An arginine on a strand of the target, set among leucines and near two positively charged loops, marks the site explored here. The target is a DUF2924 domain-containing protein from Xanthomonadaceae, and the binder is a nanobody. All structures and binding effects described here are computed, and none has been measured.

Target sequence: MRRLKPGTRLLRAWQGKTYTVTVADPGFVYEGKTYGSLSVIAREITGTPWSGPVFFGLKKVASAKAAT

Starting nanobody: DVQLVESGGGLVQPGGSLRLSCAASGRTISTYTMGWFRQAPGKEREFVVAINPVGVILDAVSLEGRFTISRDNAKNTVYLQINSLRPEDTAVYYCASGRSTTLYGVEDPSEYDYWGQGTLVTVSS

A model of the two together, with the target as the first chain:
């Protein structure tokens, strides 16, 4: 159920640059390499540990609705 | 109540560009998934692109990256930049606001609880 269609593009801006990940079957393509984990890609982009699914918007973030 | 109002549609020539706007009220767009759909005459509503609260974008494979979503949180407005327009892009374009904050399922119109009235884009053939 929580699978993206192969070929789908995820675009994330970070510190003024836009990073593109393409969903593959299996895994993810980033900069011409296939990865098994979005978290590895997120760490390469940011230089710090990140939950890849959170970084790429696939996992829920703590509710921002309460921040009013 | 939540209201989405699209604008910016019109007649363009092939190869041209348009920027559509979707002004929202009653919901802070930075905290919800926002998406664009389109419906050509005689066809089903088609997913174009979505953006989630953190700013991650998911676009439709078939549109080859010609459609770019952006937002201005201070104006509570979402935009759709359409480039390299083709006659097959002729459609009513709809802005939508979703229940989820994630990108899973955003291609499904049933995941969106509020819709704009639509704005017509016509690309001459």
């Amino acid at each position: 159920m929580r699978r993206l269609k192969p070929g789908t593009r995820l675009l994330r801006a970070w510190q003024g640059k836009t990073y593109t990940v393409t969903v593959a079957d299996p895994g993810f393509v980033y900069e011409g390499k296939t990865y098994g984990s979005l978290s590895v890609i997120a760490r390469e982009i940011t230089g710090t540990p990140w939950s890849g699914p959170v970084f790429f918007g696939l996992k829920k973030v703590a509710s921002a609705k309460a921040a009013t | 109540d939540v209201q989405l109002v699209e604008s910016g549609g019109g007649l363009v020539q092939p190869g041209g560009s348009l920027r559509l706007s979707c002004a929202a009220s009653g919901r802070t767009i930075s905290t919800y998934t926002m998406g664009w759909f389109r419906q050509a005459p005689g066809k089903e509503r088609e997913f174009v692109v979505a953006i989630n609260p953190v700013g991650v974008i998911l676009d439709a494979v078939s549109l080859e990256g010609r459609f770019t979503i952006s937002r201005d949180n201070a104006k509570n407005t979402v935009y759709l930049q359409i480039n390299s327009l083709r006659p097959e892009d002729t459609a009513v374009y709809y802005c939508a606001s979703g229940r989820s904050t994630t990108l899973y399922g955003v291609e499904d119109p049933s995941e969106y609880d509020y819709w704009g009235q639509g704005t017509l884009v016509t690309v001459s053939s």

Numbering runs sequentially along each chain rather than by an antibody scheme. The nanobody's CDR2 loop lies along the target's strand around Arg9, while CDR3 reaches the loops spanning target Arg2 to Lys5 and Gly57 to Lys60. Each candidate carries substitutions in the nanobody and is compared with the baseline, the best design so far.

## Candidate 1

What does Asp59Trp + Thr102Trp + Tyr104Glu do to the starting design?

Result: Predicted affinity decreases, and no reliable pose emerges. In CDR2, tryptophan cannot keep Asp59's salt bridge to target Arg9. In CDR3, a bulky ring replaces the threonine against target Leu58, Lys59 and Lys60, and a charge replaces the tyrosine against target Arg2, Arg3, Leu4 and Leu58. Any of these could be responsible.

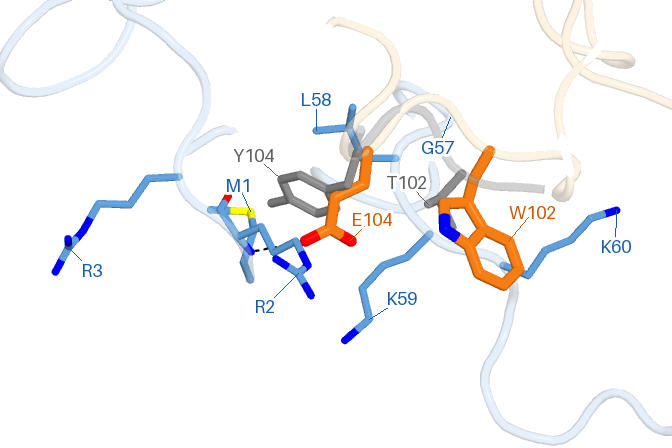
Thr102Trp and Tyr104Glu near target Arg2, Arg3 and Leu58 to Lys60, with old side chains gray, new ones orange and target residues blue. Each close-up shows one of several predicted models, with close polar atoms joined by dashes; some don't hold up in repeat predictions, and the text doesn't count them.

## Candidate 2

How does Thr31Ser + Val56Thr + Tyr104Met fare?

Result: The combination is predicted to weaken binding, and its placement is uncertain. Thr31 in CDR1 has no stable contact to lose. Val56 rests on target Arg12, Phe56 and Gly57, where threonine's hydroxyl may be unwelcome, but its effect cannot be separated from the others.

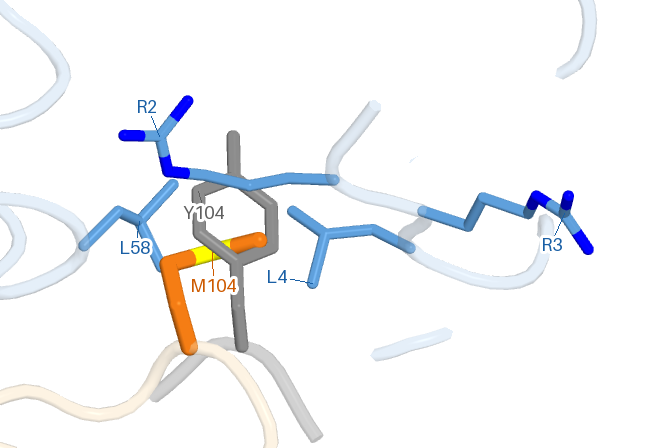
Tyr104Met beside target Arg2, Arg3, Leu4 and Leu58.

## Candidate 3

What follows from Val56Gly + Asp59His + Glu107Tyr?

Result: This candidate is much less likely to bind, by the model, which finds no convincing pose. Glycine removes the side chain that meets target Phe56, and histidine removes the negative charge paired with target Arg9. Glu107 in CDR3 only grazes target Lys5 and Thr8, so the CDR2 changes are the likelier causes.

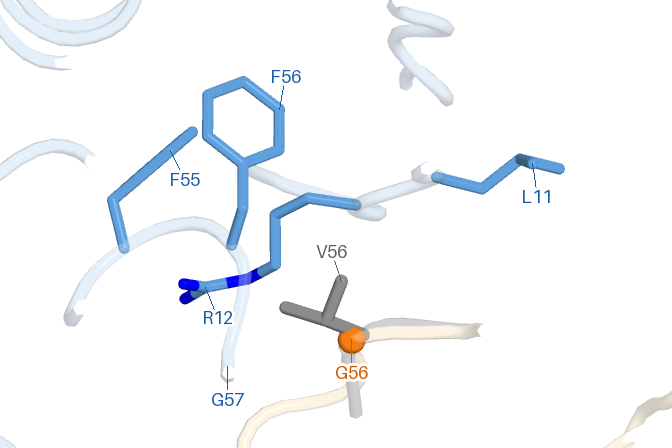
Val56Gly near target Arg12, Phe56 and Gly57.

## Candidate 4

What happens with Val56Ser + Ile57Gly + Leu58Asp?

Result: Predicted affinity decreases sharply, with no dependable pose. In the baseline, Val56 touches target Phe56, Ile57 lies on target Leu11, and the binder's Leu58 covers target Thr8 and Leu10. Stripping this hydrophobic stretch probably leaves CDR2 little to hold the strand with.

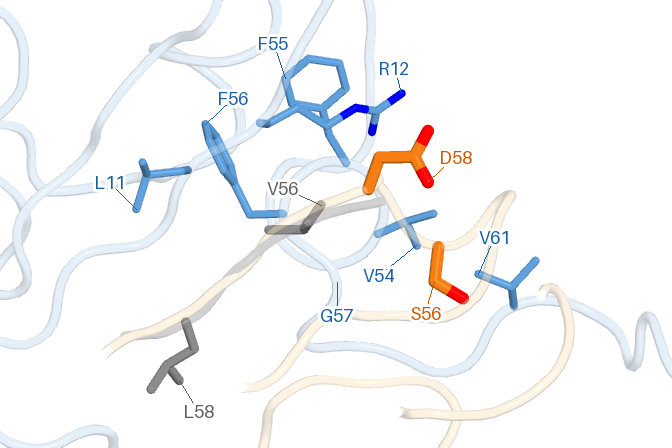
Val56Ser and Leu58Asp, laid onto the baseline's pose, with target Leu11, Arg12 and Phe56.

## Candidate 5

What is the effect of Val56Ile + Tyr104Met + Ser110Asn?

Result: The set is predicted to strengthen binding greatly and becomes the baseline. Ile56 keeps target Arg12 and Phe56 but leaves Gly57. Met104 keeps target Arg2, Leu4 and Leu58 but leaves Arg3, and position 110 has no lasting contact either way. The contacts do not explain the gain. Isoleucine's extra carbon may fit the hydrophobic surface better, but no substitution is isolated, and Met104 also appears in the weaker candidate 2.

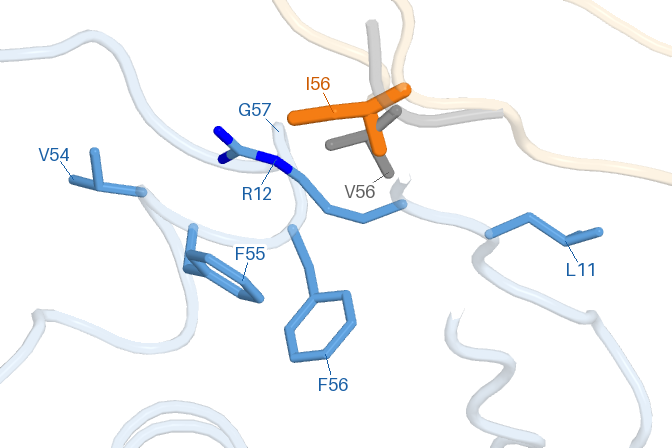
Val56Ile near target Arg12, Phe56 and Gly57.

## Candidate 6

Does Val54Phe alone make a difference?

Result: Predicted affinity is essentially unchanged, so the baseline stays. The binder's Val54 only brushes target Arg12, and phenylalanine only brushes target Val61. This CDR2 position seems too peripheral for a larger ring to matter.

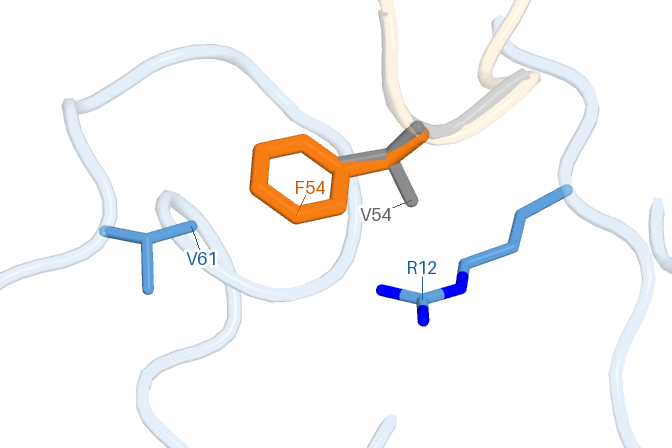
Val54Phe with target Arg12 and Val61.

## Candidate 7

What does Ile57Gly do on its own?

Result: It is predicted to weaken binding severely, and the pose becomes unreliable. Ile57 both presses against target Leu11 and forms a backbone hydrogen bond with it. Glycine could still make that bond, so the likely costs are lost packing and a floppier backbone.

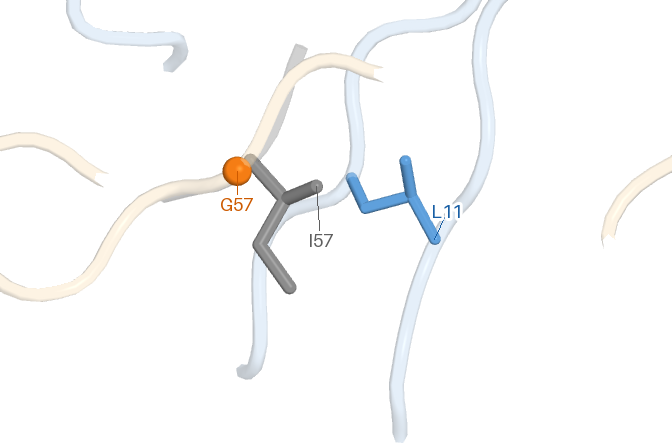
Ile57Gly beside target Leu11.

## Candidate 8

How does the binder respond to Val54Ile + Ile57Val + Leu103Phe?

Result: It is far less likely to bind, by the model. Ile54 remains marginal, and Val57 keeps the bond and packing with target Leu11. Phe103 in CDR3 keeps the backbone bond to target Gly57 but now packs against target Leu10 instead. The binder's Val61 even gains contacts, so the drop has no evident cause, though subtler fit at 57 or 103 may matter.

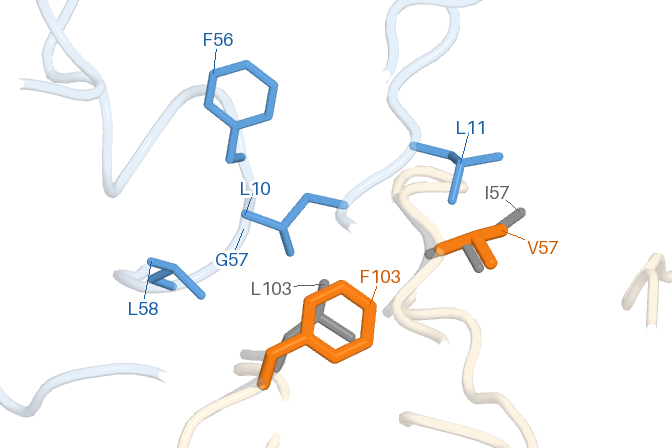
Leu103Phe and Ile57Val with target Leu10, Leu11 and Gly57.

## Candidate 9

What comes of Leu58Val + Thr101Pro + Leu103Lys?

Result: Predicted affinity decreases steeply, and no pose can be trusted. Valine shortens the side chain over target Thr8 and Leu10. Proline may distort CDR3 where Thr101 skims target Lys60, and lysine brings positive charge near target Gly57, on an already basic surface. Their shares of the loss are unknown.

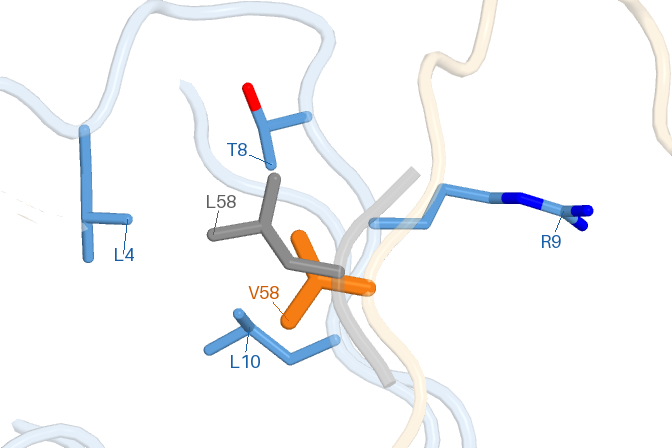
Leu58Val near target Thr8, Arg9 and Leu10.

## Candidate 10

Where does Ile56Asp + Asp59Val + Met104Trp lead?

Result: Together they are predicted to weaken binding greatly. Asp56 gains a salt bridge to target Arg12, while Val59 keeps the backbone bond to target Arg9 but loses that salt bridge. Trp104 extends its contacts to target Met1 and Arg3. The added contacts do not compensate, perhaps because a charge now sits against target Phe56 and Arg9 has lost its partner.

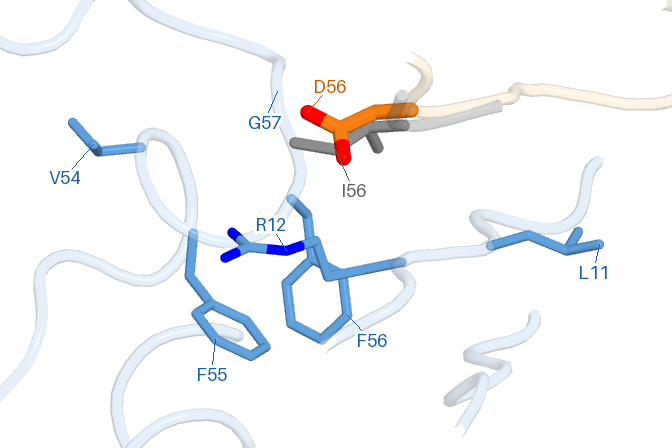
Ile56Asp near target Arg12, Phe56 and Gly57.

## Candidate 11

What about Leu58Asp by itself?

Result: The binder becomes much less likely to bind, by the model, and has no credible pose. Leucine covers target Thr8 and Leu10. A carboxylate there would probably have to shed water against a largely nonpolar patch, despite the arginines nearby.

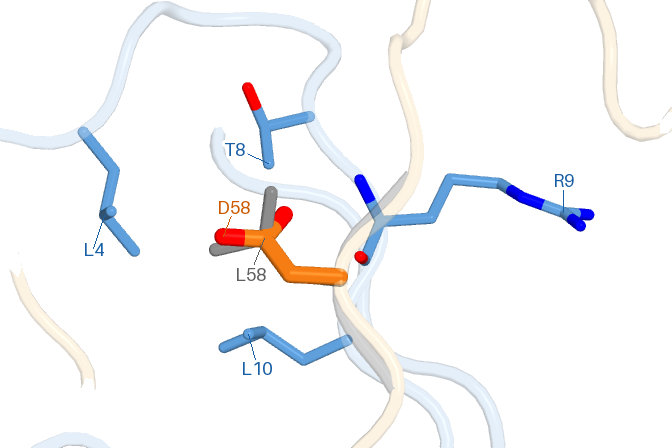
Leu58Asp, laid onto the baseline's pose, near target Thr8, Arg9 and Leu10.

## Candidate 12

How does Glu107Trp change things?

Result: Predicted affinity increases, and this candidate becomes the baseline. Glutamate hardly reaches target Thr8, whereas tryptophan lies against target Arg3, Leu4 and Lys5. Its broad ring plausibly suits the leucine and the long hydrocarbon stems of the basic residues. The binder's framework Val61 gains a backbone bond to target Gly7 and packing on Thr8 and Arg9, although Thr102 stops packing on target Lys60, and Leu103 on target Gly57.

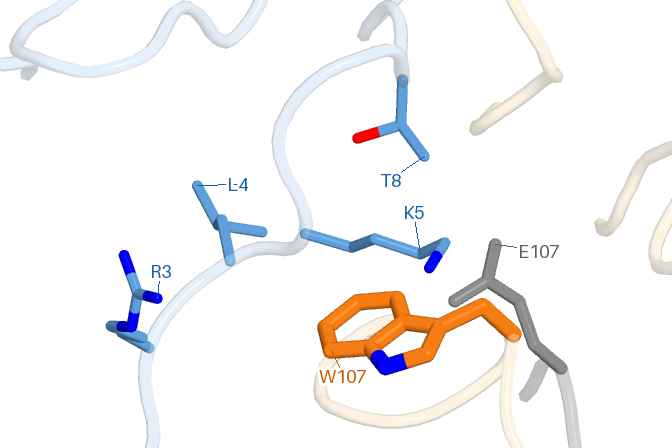
Glu107Trp with target Arg3, Leu4, Lys5 and Thr8.

## Candidate 13

What does Leu58Asn do?

Result: It is predicted to weaken binding. Asparagine still touches target Leu10 and adds hydrogen bonds to target Thr8 and the backbone of Arg9. CDR3 gains some contacts, but Trp107 loses target Leu4. The new bonds apparently do not repay the lost hydrophobic cover, though the neutral amide seems less disruptive than aspartate was on the earlier baseline.

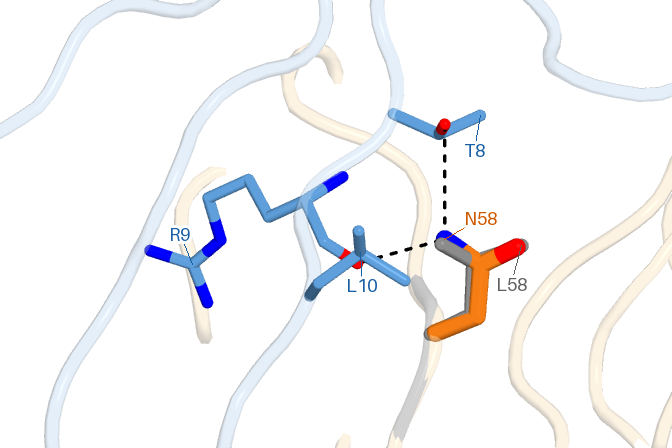
Leu58Asn with target Thr8, Arg9 and Leu10.

## Candidate 14

How does Ile56Val + Leu103Trp + Trp107Leu compare?

Result: Predicted affinity decreases substantially. Val56 keeps the same partners as isoleucine. Trp103 leans on target Gly57 and Leu58 but loses the backbone bond, and Leu107 only skims target Lys5 and Thr8. Thr102 also loses target Leu58 and Lys59, suggesting that CDR3 loosens as a whole.

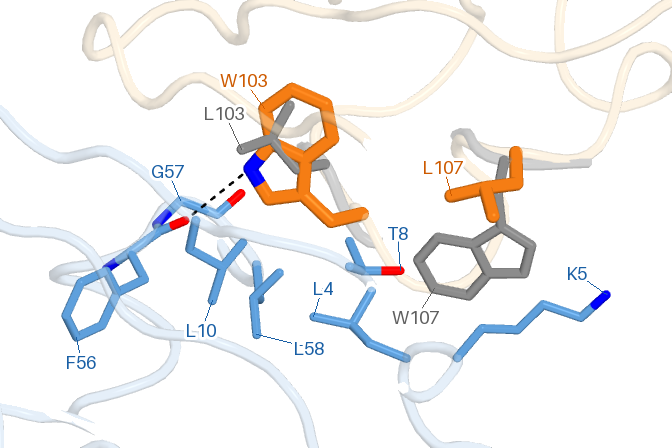
Leu103Trp and Trp107Leu with target Leu4, Lys5, Gly57 and Leu58.

## Candidate 15

What is the outcome of Ile56Val + Leu58Val + Asp59Gly?

Result: This design is far less likely to bind, by the model. Val56 still meets target Arg12 and Phe56, but Val58 loses target Thr8, and Gly59 retains only the backbone bond to target Arg9. The binder's Val61 also gives up its bond to target Gly7. The smaller side chains seem to leave the strand poorly covered.

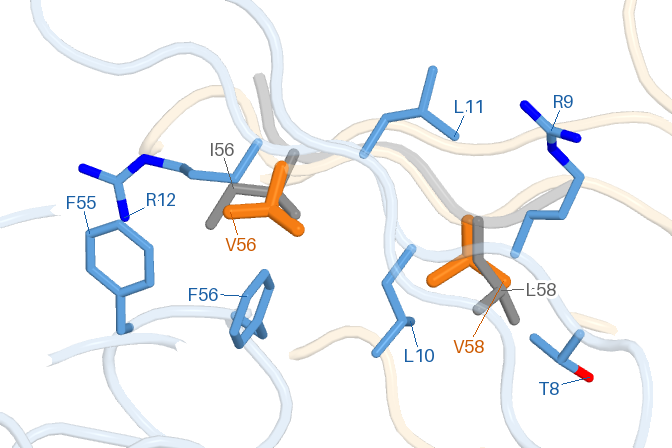
Ile56Val and Leu58Val near target Thr8, Leu10, Arg12 and Phe56.

## Candidate 16

What happens with Ile56Val + Ile57Asp + Leu58Phe?

Result: The trio is predicted to weaken binding. Val56 adds target Leu10, Asp57 keeps both bond and packing with target Leu11, and Phe58 extends to the target's Leu58. However, Leu103 loses its backbone bond to target Gly57, and Trp107 loses target Arg3. A charge beside Leu11 or a displaced CDR3 could be the cost.

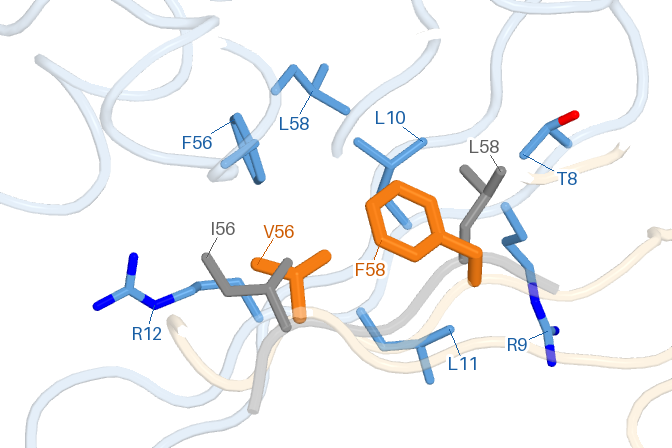
Ile56Val and Leu58Phe with target Thr8, Leu10, Phe56 and Leu58.

## Candidate 17

What does Leu103Ser do alone?

Result: Predicted affinity decreases markedly. Serine still hydrogen-bonds to the backbone of target Gly57 and touches target Leu58, but the backbone-to-backbone bond is gone, as is Trp107's contact with target Arg3. Leucine may help hold CDR3 in shape, a role its sparse direct contacts would not reveal.

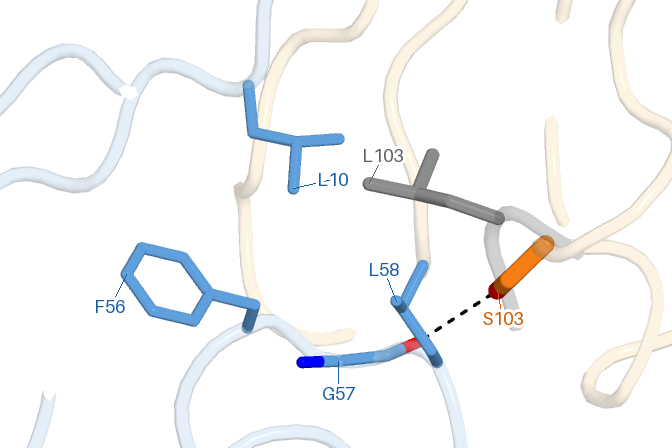
Leu103Ser near target Leu10, Phe56, Gly57 and Leu58.

## The final design

The best design is candidate 12, which carries Val56Ile + Tyr104Met + Glu107Trp + Ser110Asn. Its predicted affinity is far above the starting design's, and its interface is modelled with confidence.

Final nanobody: DVQLVESGGGLVQPGGSLRLSCAASGRTISTYTMGWFRQAPGKEREFVVAINPVGIILDAVSLEGRFTISRDNAKNTVYLQINSLRPEDTAVYYCASGRSTTLMGVWDPNEYDYWGQGTLVTVSS

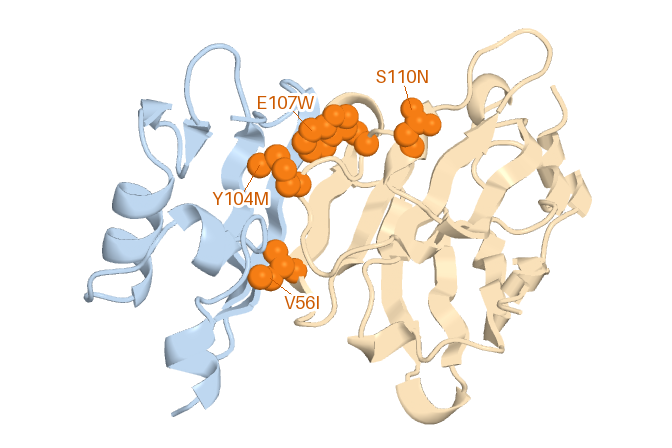
The whole final complex, with the target pale blue, the binder pale orange and side chains that differ from the start as orange spheres.

## What this target wants

Along the target's strand, the predictions favor backbone pairing by binder positions 57, 59 and 61, supported by hydrophobic side chains. Ile57 lies on target Leu11, and the binder's Leu58 covers target Thr8 and Leu10. Ile56 against target Arg12 and Phe56, and Asp59 paired with target Arg9, are also preferred, though both were tested only in combinations.

In CDR3, the predictions favor a broad aromatic ring at 107 against target Arg3, Leu4 and Lys5, and leucine at 103 with its backbone bonded to target Gly57. Thr102 and Met104 flank the target's Leu58, and Glu111 forms a salt bridge with target Arg2.

The predictions disfavor glycine at 57, aspartate or asparagine at 58, and serine at 103. Designs that put a polar residue at 56, remove Asp59 or enlarge position 103 also rank lower, while extra bulk at 54 brings nothing. Although the site is rich in positive charge, the model generally prefers keeping hydrophobic packing to trading it for new charges or hydrogen bonds.